User: The target is a SWIM-type domain-containing protein from Micromonosporaceae.

Target sequence: MRLSFDPEEPPEDPPAECVSPTVWRLSYRLHRSHQLAVADRCTCGDPFPCSSRRLVERGFLAALGVNTEVGRPGDLLDRLTQEER

Starting antibody Fv, heavy (HC) and light (LC) chains each numbered sequentially: VH: QVQLVESGGGLVQPGGSLRLSCAASGFTFRIYSMSWVRQAPGKGLEWVSAIFPSSFSTYYADSVKGRFTISRDNSKNTLYLQMNSLRAEDTAVYYCARRILQNNPGRGFSVWGQGTLVTVSS VL: QSALTQPASVSGSPGQSITISCTGTSSDVGNLNYISWYQQHPGKAPKLMIYGVSKRPSGVSNRFSGSKSGNTASLTISGLQAGDEADYYCSSYVNIFNPQVFGTGTKVEIK

Folding the sequences together gives this model.
């Protein structure tokens, strides 16, 4: 199966091998609000890369079942849900 | 003005270690994805490793996975490659390369350093 | 990691046009528009000539053009000049585990 994913241009729909489509969709929504904008800033207004970029990238890898080494799956979901509000 | 300068190459025995550095200047380093690309003498280009601006997303060619570690220090505008358990087949010129920004199509490397030679030999 | 396939060499006369092929699969060439081409003179670093299949960076001559059909990308050099004698590499983005792959390289010779 093709697994073409760039954290800077992720697909909106979870790939077929995605272990957690929910985590993928949350990560994608967070990605949409934390991209490179003008003046070397994130669309959130912070200098790029903002603190949410790490969470976005961690979320995509966790959704694919890749060990991210940065915490437990429950902690990741809680953090992604907090950033979405 | 935009410039990448590699350093840290040299002669090392098999099983040894080296740390390569790539100093960036003339551009906003922190917003770019960076890669190491190597070229064995008389051979083609081989992608080695990549790191994204956040430093969370790091990737490695299968031939170096577990032995090499890419890192960056955005406050010093510097990219690193820690190379452990070196083998003869790691002998190459190592280039650092800057990827085109995500808001521009393509995934090419727009800026390259001059390269630093790593020779792994008994 | 699989390299993209290029001819080992291509030759042409001054003023002619030549085309360098870069063949992969649907997953690395056919379905993606992340093809780039690099020129490398002996002892020098690669220089980006084409990105996004067919786009030229500022400062690259319009004698260089890129295209793609099926699983094959092509670099065309028109009006060959002595300074075009170099090695040429294609590259594509593939997936998160191997973000970049290079072609096998093509030596362009001017006869």
């Amino acid at each position: 199966m093709r697994l073409s994913f760039d954290p800077e241009e992720p697909p909106e729909d979870p790939p077929a091998e995605c272990v957690s489509p929910t985590v993928w969709r949350l990560s994608y929504r967070l990605h949409r609000s934390h991209q490179l904008a003008v003046a070397d800033r994130c669309t959130c207004g912070d200098p790029f890369p903002c603190s949410s970029r790490r969470l976005v990238e961690r979320g995509f890898l966790a959704a694919l079942g890749v060990n991210t080494e940065v915490g437990r799956p429950g902690d990741l979901l809680d953090r992604l849900t907090q950033e979405e509000r | 003005q935009v410039q990448l300068v590699e350093s840290g190459g040299g002669l090392v025995q098999p099983g040894g270690s080296l740390r390569l550095s790539c100093a960036a200047s003339g551009f906003t380093f922190r917003i770019y994805s960076m890669s190491w690309v190597r070229q064995a003498p008389g051979k083609g280009l081989e992608w080695v490793s990549a790191i994204f601006p956040s430093s969370f997303s790091t990737y490695y060619a299968d031939s170096v996975k577990g032995r090499f570690t890419i890192s960056r220090d955005n406050s010093k505008n510097t990219l690193y490659l820690q190379m452990n358990s070196l083998r003869a087949e790691d002998t190459a010129v190592y280039y650092c390369a800057r990827r085109i920004l995500q808001n521009n199509p393509g995934r090419g490397f727009s800026v390259w350093g001059q390269g630093t030679l790593v020779t792994v030999s008994s | 990691q699989s390299a993209l396939t290029q001819p080992a060499s291509v030759s042409g006369s001054p003023g002619q046009s030549i085309t360098i092929s870069c063949t992969g699969t649907s997953s690395d060439v056919g379905n993606l528009n992340y093809i780039s081409w690099y020129q490398q003179h002996p002892g020098k670093a690669p220089k980006l000539m084409i990105y996004g299949v067919s786009k030229r960076p500022s400062g690259v001559s319009n004698r260089f053009s890129g295209s793609k059909s099926g699983n094959t990308a092509s670099l065309t050099i028109s009006g060959l000049q002595a300074g075009d004698e170099a090695d040429y590499y294609c590259s594509s983005y593939v997936n998160i585990f191997n973000p970049q792959v290079f072609g096998t390289g093509t030596k362009v010779e001017i006869k």

Advisor: Every structure and binding outcome here comes from prediction, and none is measured.

User: What does the replacement HC R30->K do?

Advisor: HC R30 hydrogen-bonds to the backbone of target D40 and F48 and rests against F48 and P49. The design ranks far lower than the start, with no reliable binding pose. Lysine keeps the charge but probably cannot span those backbone groups as arginine does.

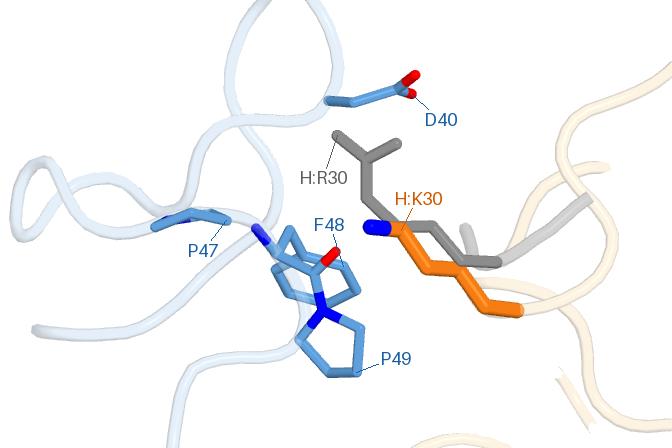
HC R30->K near target D40, F48 and P49, with the old side chain gray, the new one orange and target residues blue. Dashes in these pictures mark polar contacts in a single prediction; a bond that most other predictions lack is treated as absent in the text.

User: And LC N95->L?

Advisor: LC N95 only grazes target L3, S4 and F5. The replacement is computed to be unfavorable. Leucine makes little contact either, while LC Y93 loses its hold on target F5, suggesting that the loop is disturbed.

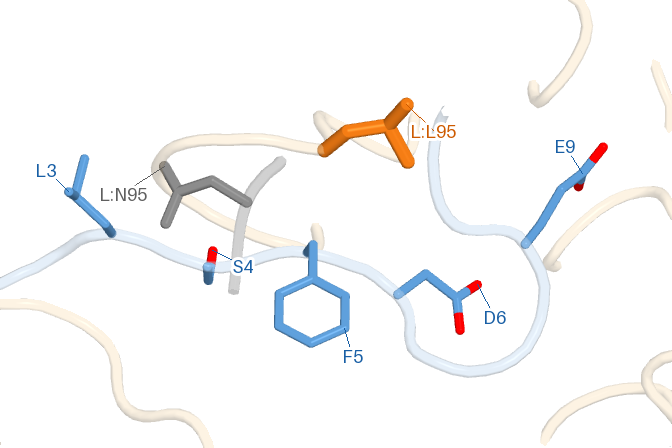
LC N95->L beside target L3, S4, F5 and D6.

User: What about HC P53->Y with LC Y93->R?

Advisor: HC P53 lies against target F48 and P49, while LC Y93 touches F5 and D6 and hydrogen-bonds to the F5 backbone. The pair is predicted to be deleterious. No dependable pose emerges, and either replacement could be responsible.

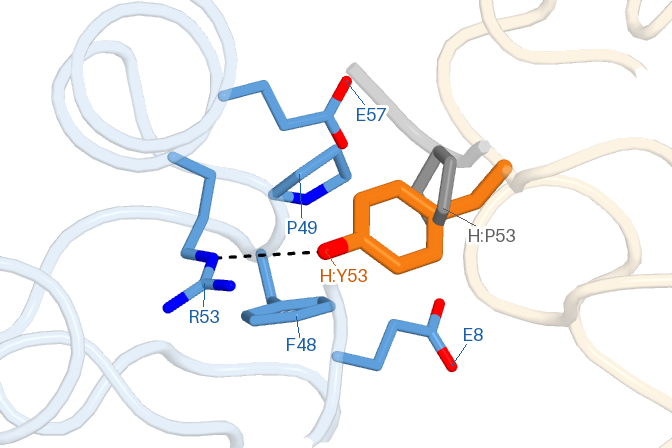
HC P53->Y near target F48, P49 and R53.

User: Suppose HC P53->A accompanies HC F56->A.

Advisor: The proline meets target F48 and P49, and HC F56 covers R54, E57, R58, T68 and V70. This design ranks lower. HC A53 scarcely reaches the target and HC A56 retains only R54, so lost packing is the likely cost.

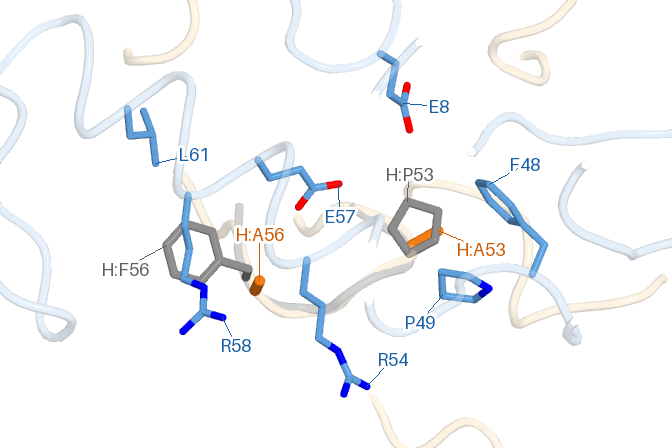
HC P53->A and HC F56->A near target F48, P49, R54, E57 and R58.

User: How does HC S54->F fare?

Advisor: HC S54 sits against target R53 and R54, hydrogen-bonding to E57 and, through its backbone, to R54. The replacement is predicted to be severely damaging, leaving no credible pose. Phenylalanine lacks the hydroxyl and is probably too bulky beside this helix.

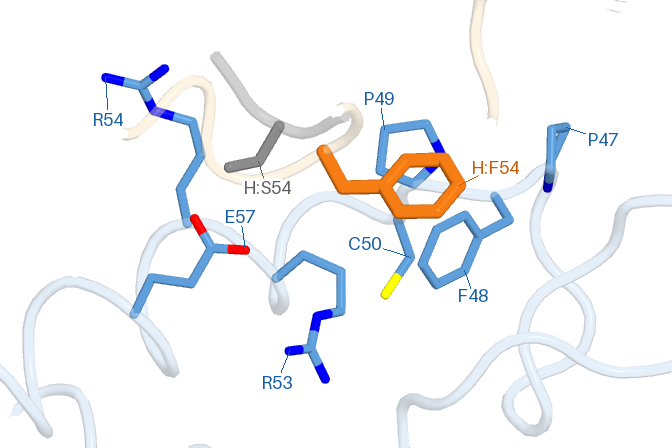
HC S54->F laid onto the earlier design's pose, near target R53, R54 and E57.

User: And HC R99->V?

Advisor: HC R99 forms salt bridges with target D6 and E8. The design ranks far lower and cannot be placed confidently. A short, neutral side chain presumably leaves these acids without a partner.

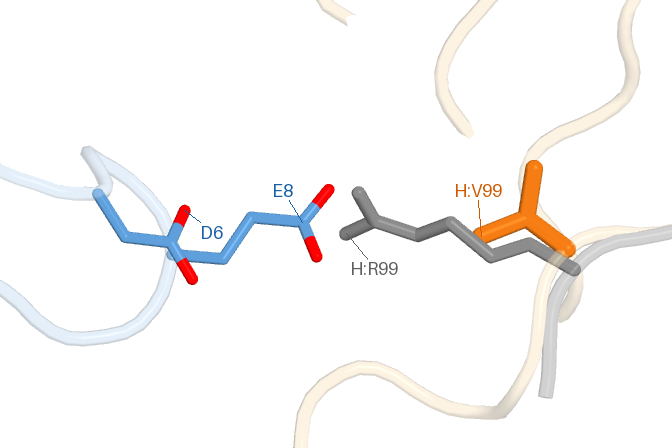
HC R99->V near target D6 and E8.

User: What happens with HC T28->R and LC V94->F?

Advisor: HC T28 touches and hydrogen-bonds to target D40, and the LC V94 backbone bonds to target S4. Together the replacements are computed to be unfavorable. HC R28 gains a salt bridge to D40, but HC R30 loses its backbone bond there, and LC F94 merely brushes target R2. The lost hydrogen bonds may outweigh the new charge pair.

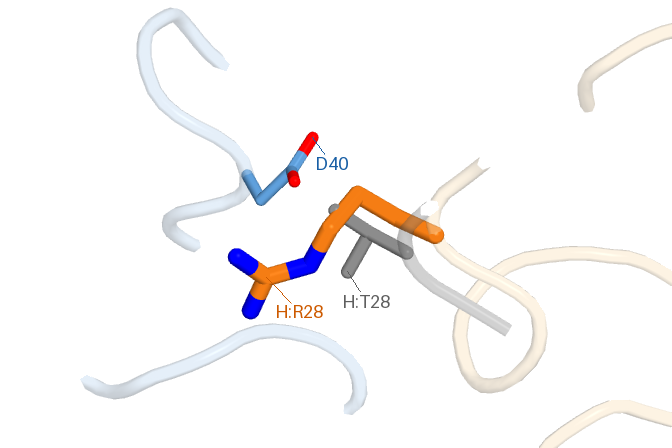
HC T28->R beside target D40.

User: How about HC L101->V with LC N95->Y?

Advisor: HC L101 leans on target L36, and LC N95 skims L3, S4 and F5. The combination is predicted to be strongly deleterious. Without a trustworthy pose, shorter reach at the first site and crowding at the second both remain possible causes.

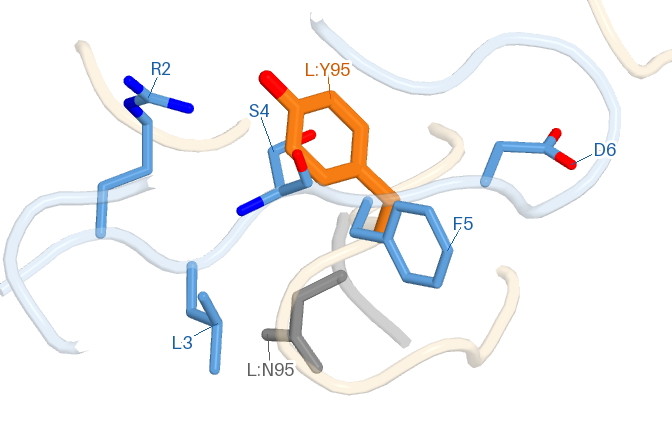
LC N95->Y laid onto the earlier design's pose, near target L3, S4 and F5.

User: And HC F52->Y with LC Y93->N?

Advisor: HC F52 rests on target P7 and E8, and LC Y93 engages F5 and D6. The design ranks lower. Its pose is too uncertain to show whether the added hydroxyl or the lost ring matters more.

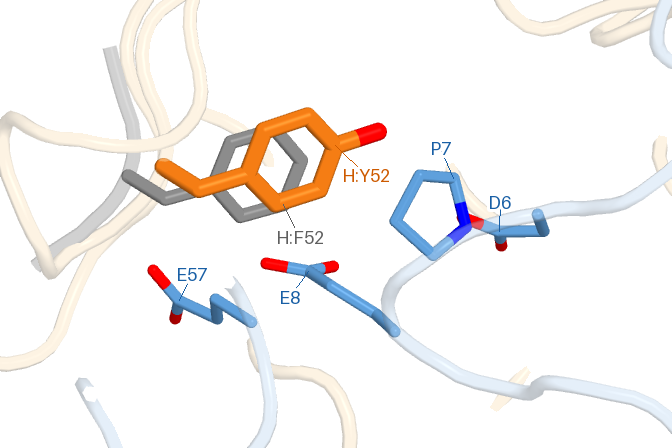
HC F52->Y near target P7 and E8.

User: What if HC F52->Y comes with HC R30->Y?

Advisor: HC F52 contacts target P7 and E8, while HC R30 bonds to the D40 and F48 backbone. The pair is computed to be highly unfavorable, with no convincing pose. Given the lysine result, losing arginine plausibly contributes. The starting design remains the current lead.

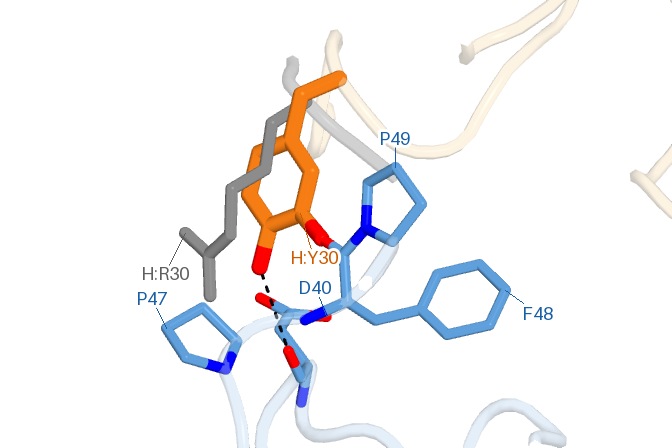
HC R30->Y near target D40, F48 and P49.

User: What do HC S54->T and HC N104->Q do?

Advisor: HC S54 contacts target R53, R54 and E57, whereas HC N104 has no stable contact. This design ranks higher and becomes the current lead. HC T54 keeps the E57 hydrogen bond and nestles against P49, R53 and E57, while HC Q104 makes no lasting contact. HC R30 gains a salt bridge to target D40 as HC T28 lets go, and HC N103 bonds to the target L36 backbone. Threonine may fill the site better while preserving the hydroxyl, though its effect is not isolated.

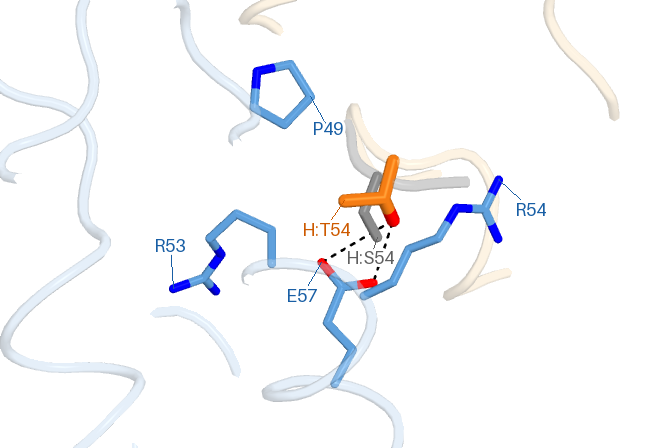
HC S54->T among target P49, R53, R54 and E57.

User: And HC R99->K?

Advisor: In the current lead, HC R99 forms a salt bridge with target E8. The replacement is predicted to be beneficial and is carried forward. HC K99 pairs with both D6 and E8, and HC Y59 gains contact with target P7. Considering the valine result, this site seems to need positive charge, with lysine fitting the acids better.

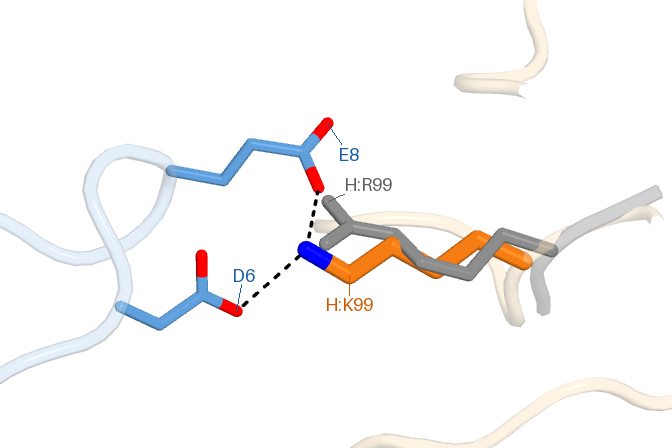
HC R99->K near target D6 and E8.

User: Does HC F109->L matter?

Advisor: HC F109 has no consistent target contact. The replacement is predicted to be neutral, and the current lead stays. Leucine also sits clear of the target, which probably explains the indifference.

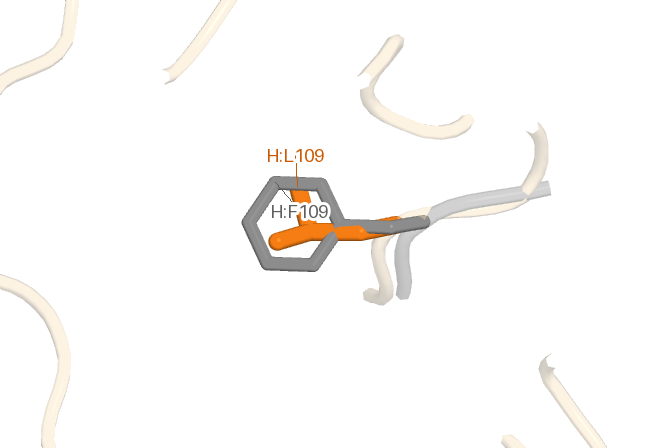
HC F109->L, with no target residue close enough to draw.

User: What about HC P53->A with HC N103->Q?

Advisor: HC P53 touches target F48 and P49, and HC N103 lies against L36 and bonds to its backbone. The design ranks far below the current lead. HC A53 makes only glancing contact, HC Q103 touches L36 without the hydrogen bond, and HC T54 and F56 slip off target E57. Loosened packing along the helix may contribute.

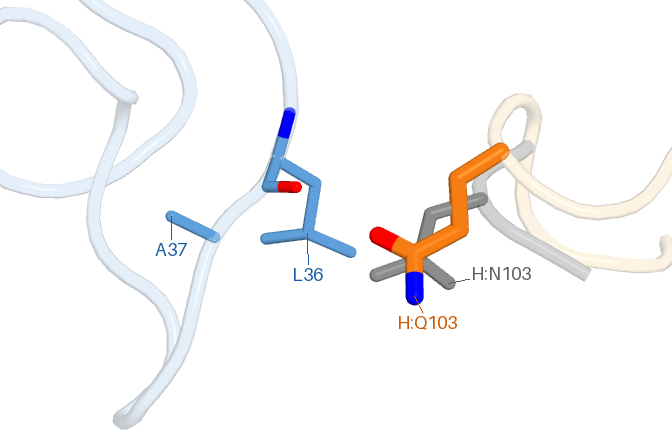
HC N103->Q beside target L36 and A37.

User: And HC P53->D with HC L101->V?

Advisor: The proline lies on target F48 and P49, and the leucine on L36. The pair is predicted to be very damaging, and no reliable pose results. Charge beside a nonpolar patch and a shortened hydrophobic side chain could each hurt.

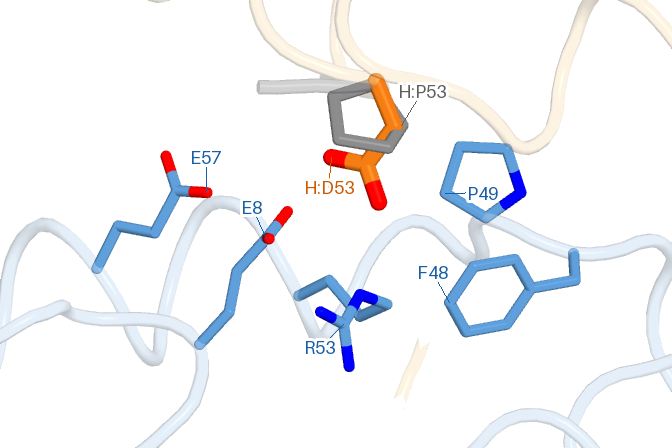
HC P53->D near target E8, F48 and P49.

User: How do HC P53->Y and HC N103->V fare?

Advisor: HC P53 meets target F48 and P49, and HC N103 bonds to the L36 backbone. They are computed to be strongly unfavorable together. HC Y53 keeps proline's contacts, adds target E8 and hydrogen-bonds to R53, but HC T54 loses P49 and HC V103 touches L36 without bonding. The ring may displace its neighbors, though the lost hydrogen bond could also matter.

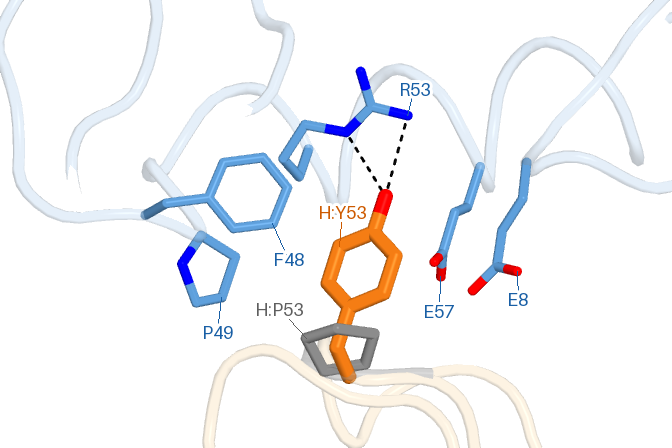
HC P53->Y among target E8, F48, P49 and R53.

User: What about HC T28->K with HC S57->H?

Advisor: HC T28 again hydrogen-bonds to target D40, and HC S57 bonds to E57 through both side chain and backbone. The design ranks lower. HC K28 forms a salt bridge with D40, while HC H57 trades the E57 bonds for contact with target L61, possibly a poor exchange.

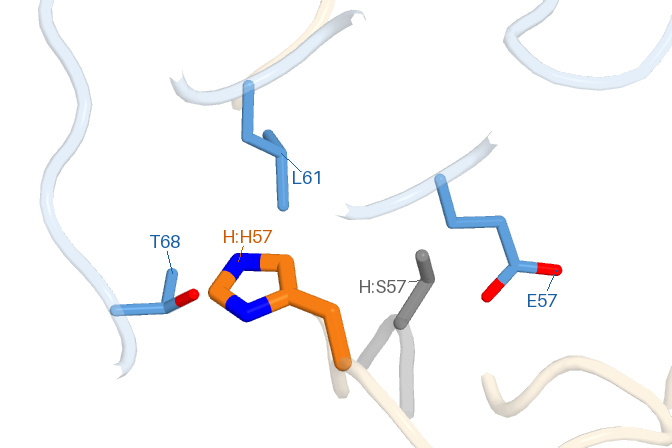
HC S57->H near target E57, L61 and T68.

User: And HC L101->M with LC I96->T?

Advisor: HC L101 contacts target L36, while LC I96 rests on L3, F5 and P7 and shares a backbone hydrogen bond with L3. The pair is predicted to be highly deleterious, with no dependable pose. Threonine may be too polar for that patch, but methionine could also be responsible.

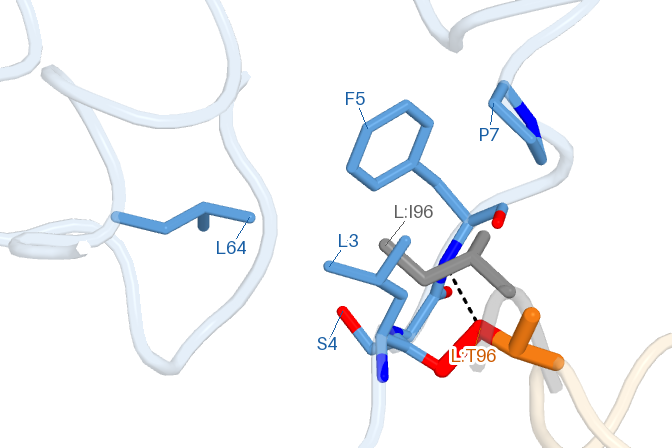
LC I96->T near target L3, F5 and P7.

User: Which design is best overall?

Advisor: The current lead, carrying HC S54->T, HC N104->Q and HC R99->K, ranks far higher than the start, and its predicted interface is moderately confident.

Final sequence: VH: QVQLVESGGGLVQPGGSLRLSCAASGFTFRIYSMSWVRQAPGKGLEWVSAIFPTSFSTYYADSVKGRFTISRDNSKNTLYLQMNSLRAEDTAVYYCARKILQNQPGRGFSVWGQGTLVTVSS VL: QSALTQPASVSGSPGQSITISCTGTSSDVGNLNYISWYQQHPGKAPKLMIYGVSKRPSGVSNRFSGSKSGNTASLTISGLQAGDEADYYCSSYVNIFNPQVFGTGTKVEIK

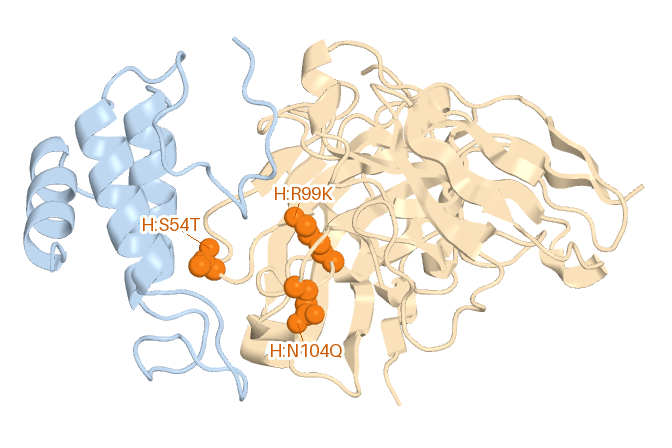
The final complex, with the target pale blue, the binder pale orange and side chains differing from the start as orange spheres.

User: What does this target want from a binder?

Advisor: The predictions favor positive charge against target D6, E8 and E9, supplied by HC K99 and R107, and arginine at HC 30 for the target D40 and F48 backbone. At target E57 they favor small hydroxyl side chains, HC T54 and S57, flanked by aromatic HC F52 and F56.

Nonpolar contacts complete the modelled interface: HC P53 on target F48 and P49, HC I31 and L101 on L36, and LC I96 and F97 around L3. HC N103 adds a hydrogen bond to the L36 backbone. Support for these positions comes only from paired replacements or from the structure.

The predictions argue against bulk at HC 54, lost charge at HC 99, lysine at HC 30 and leucine at LC 95. Extra contacts alone are no guide, since designs with a new salt bridge at HC 28 or tyrosine at HC 53 rank lower.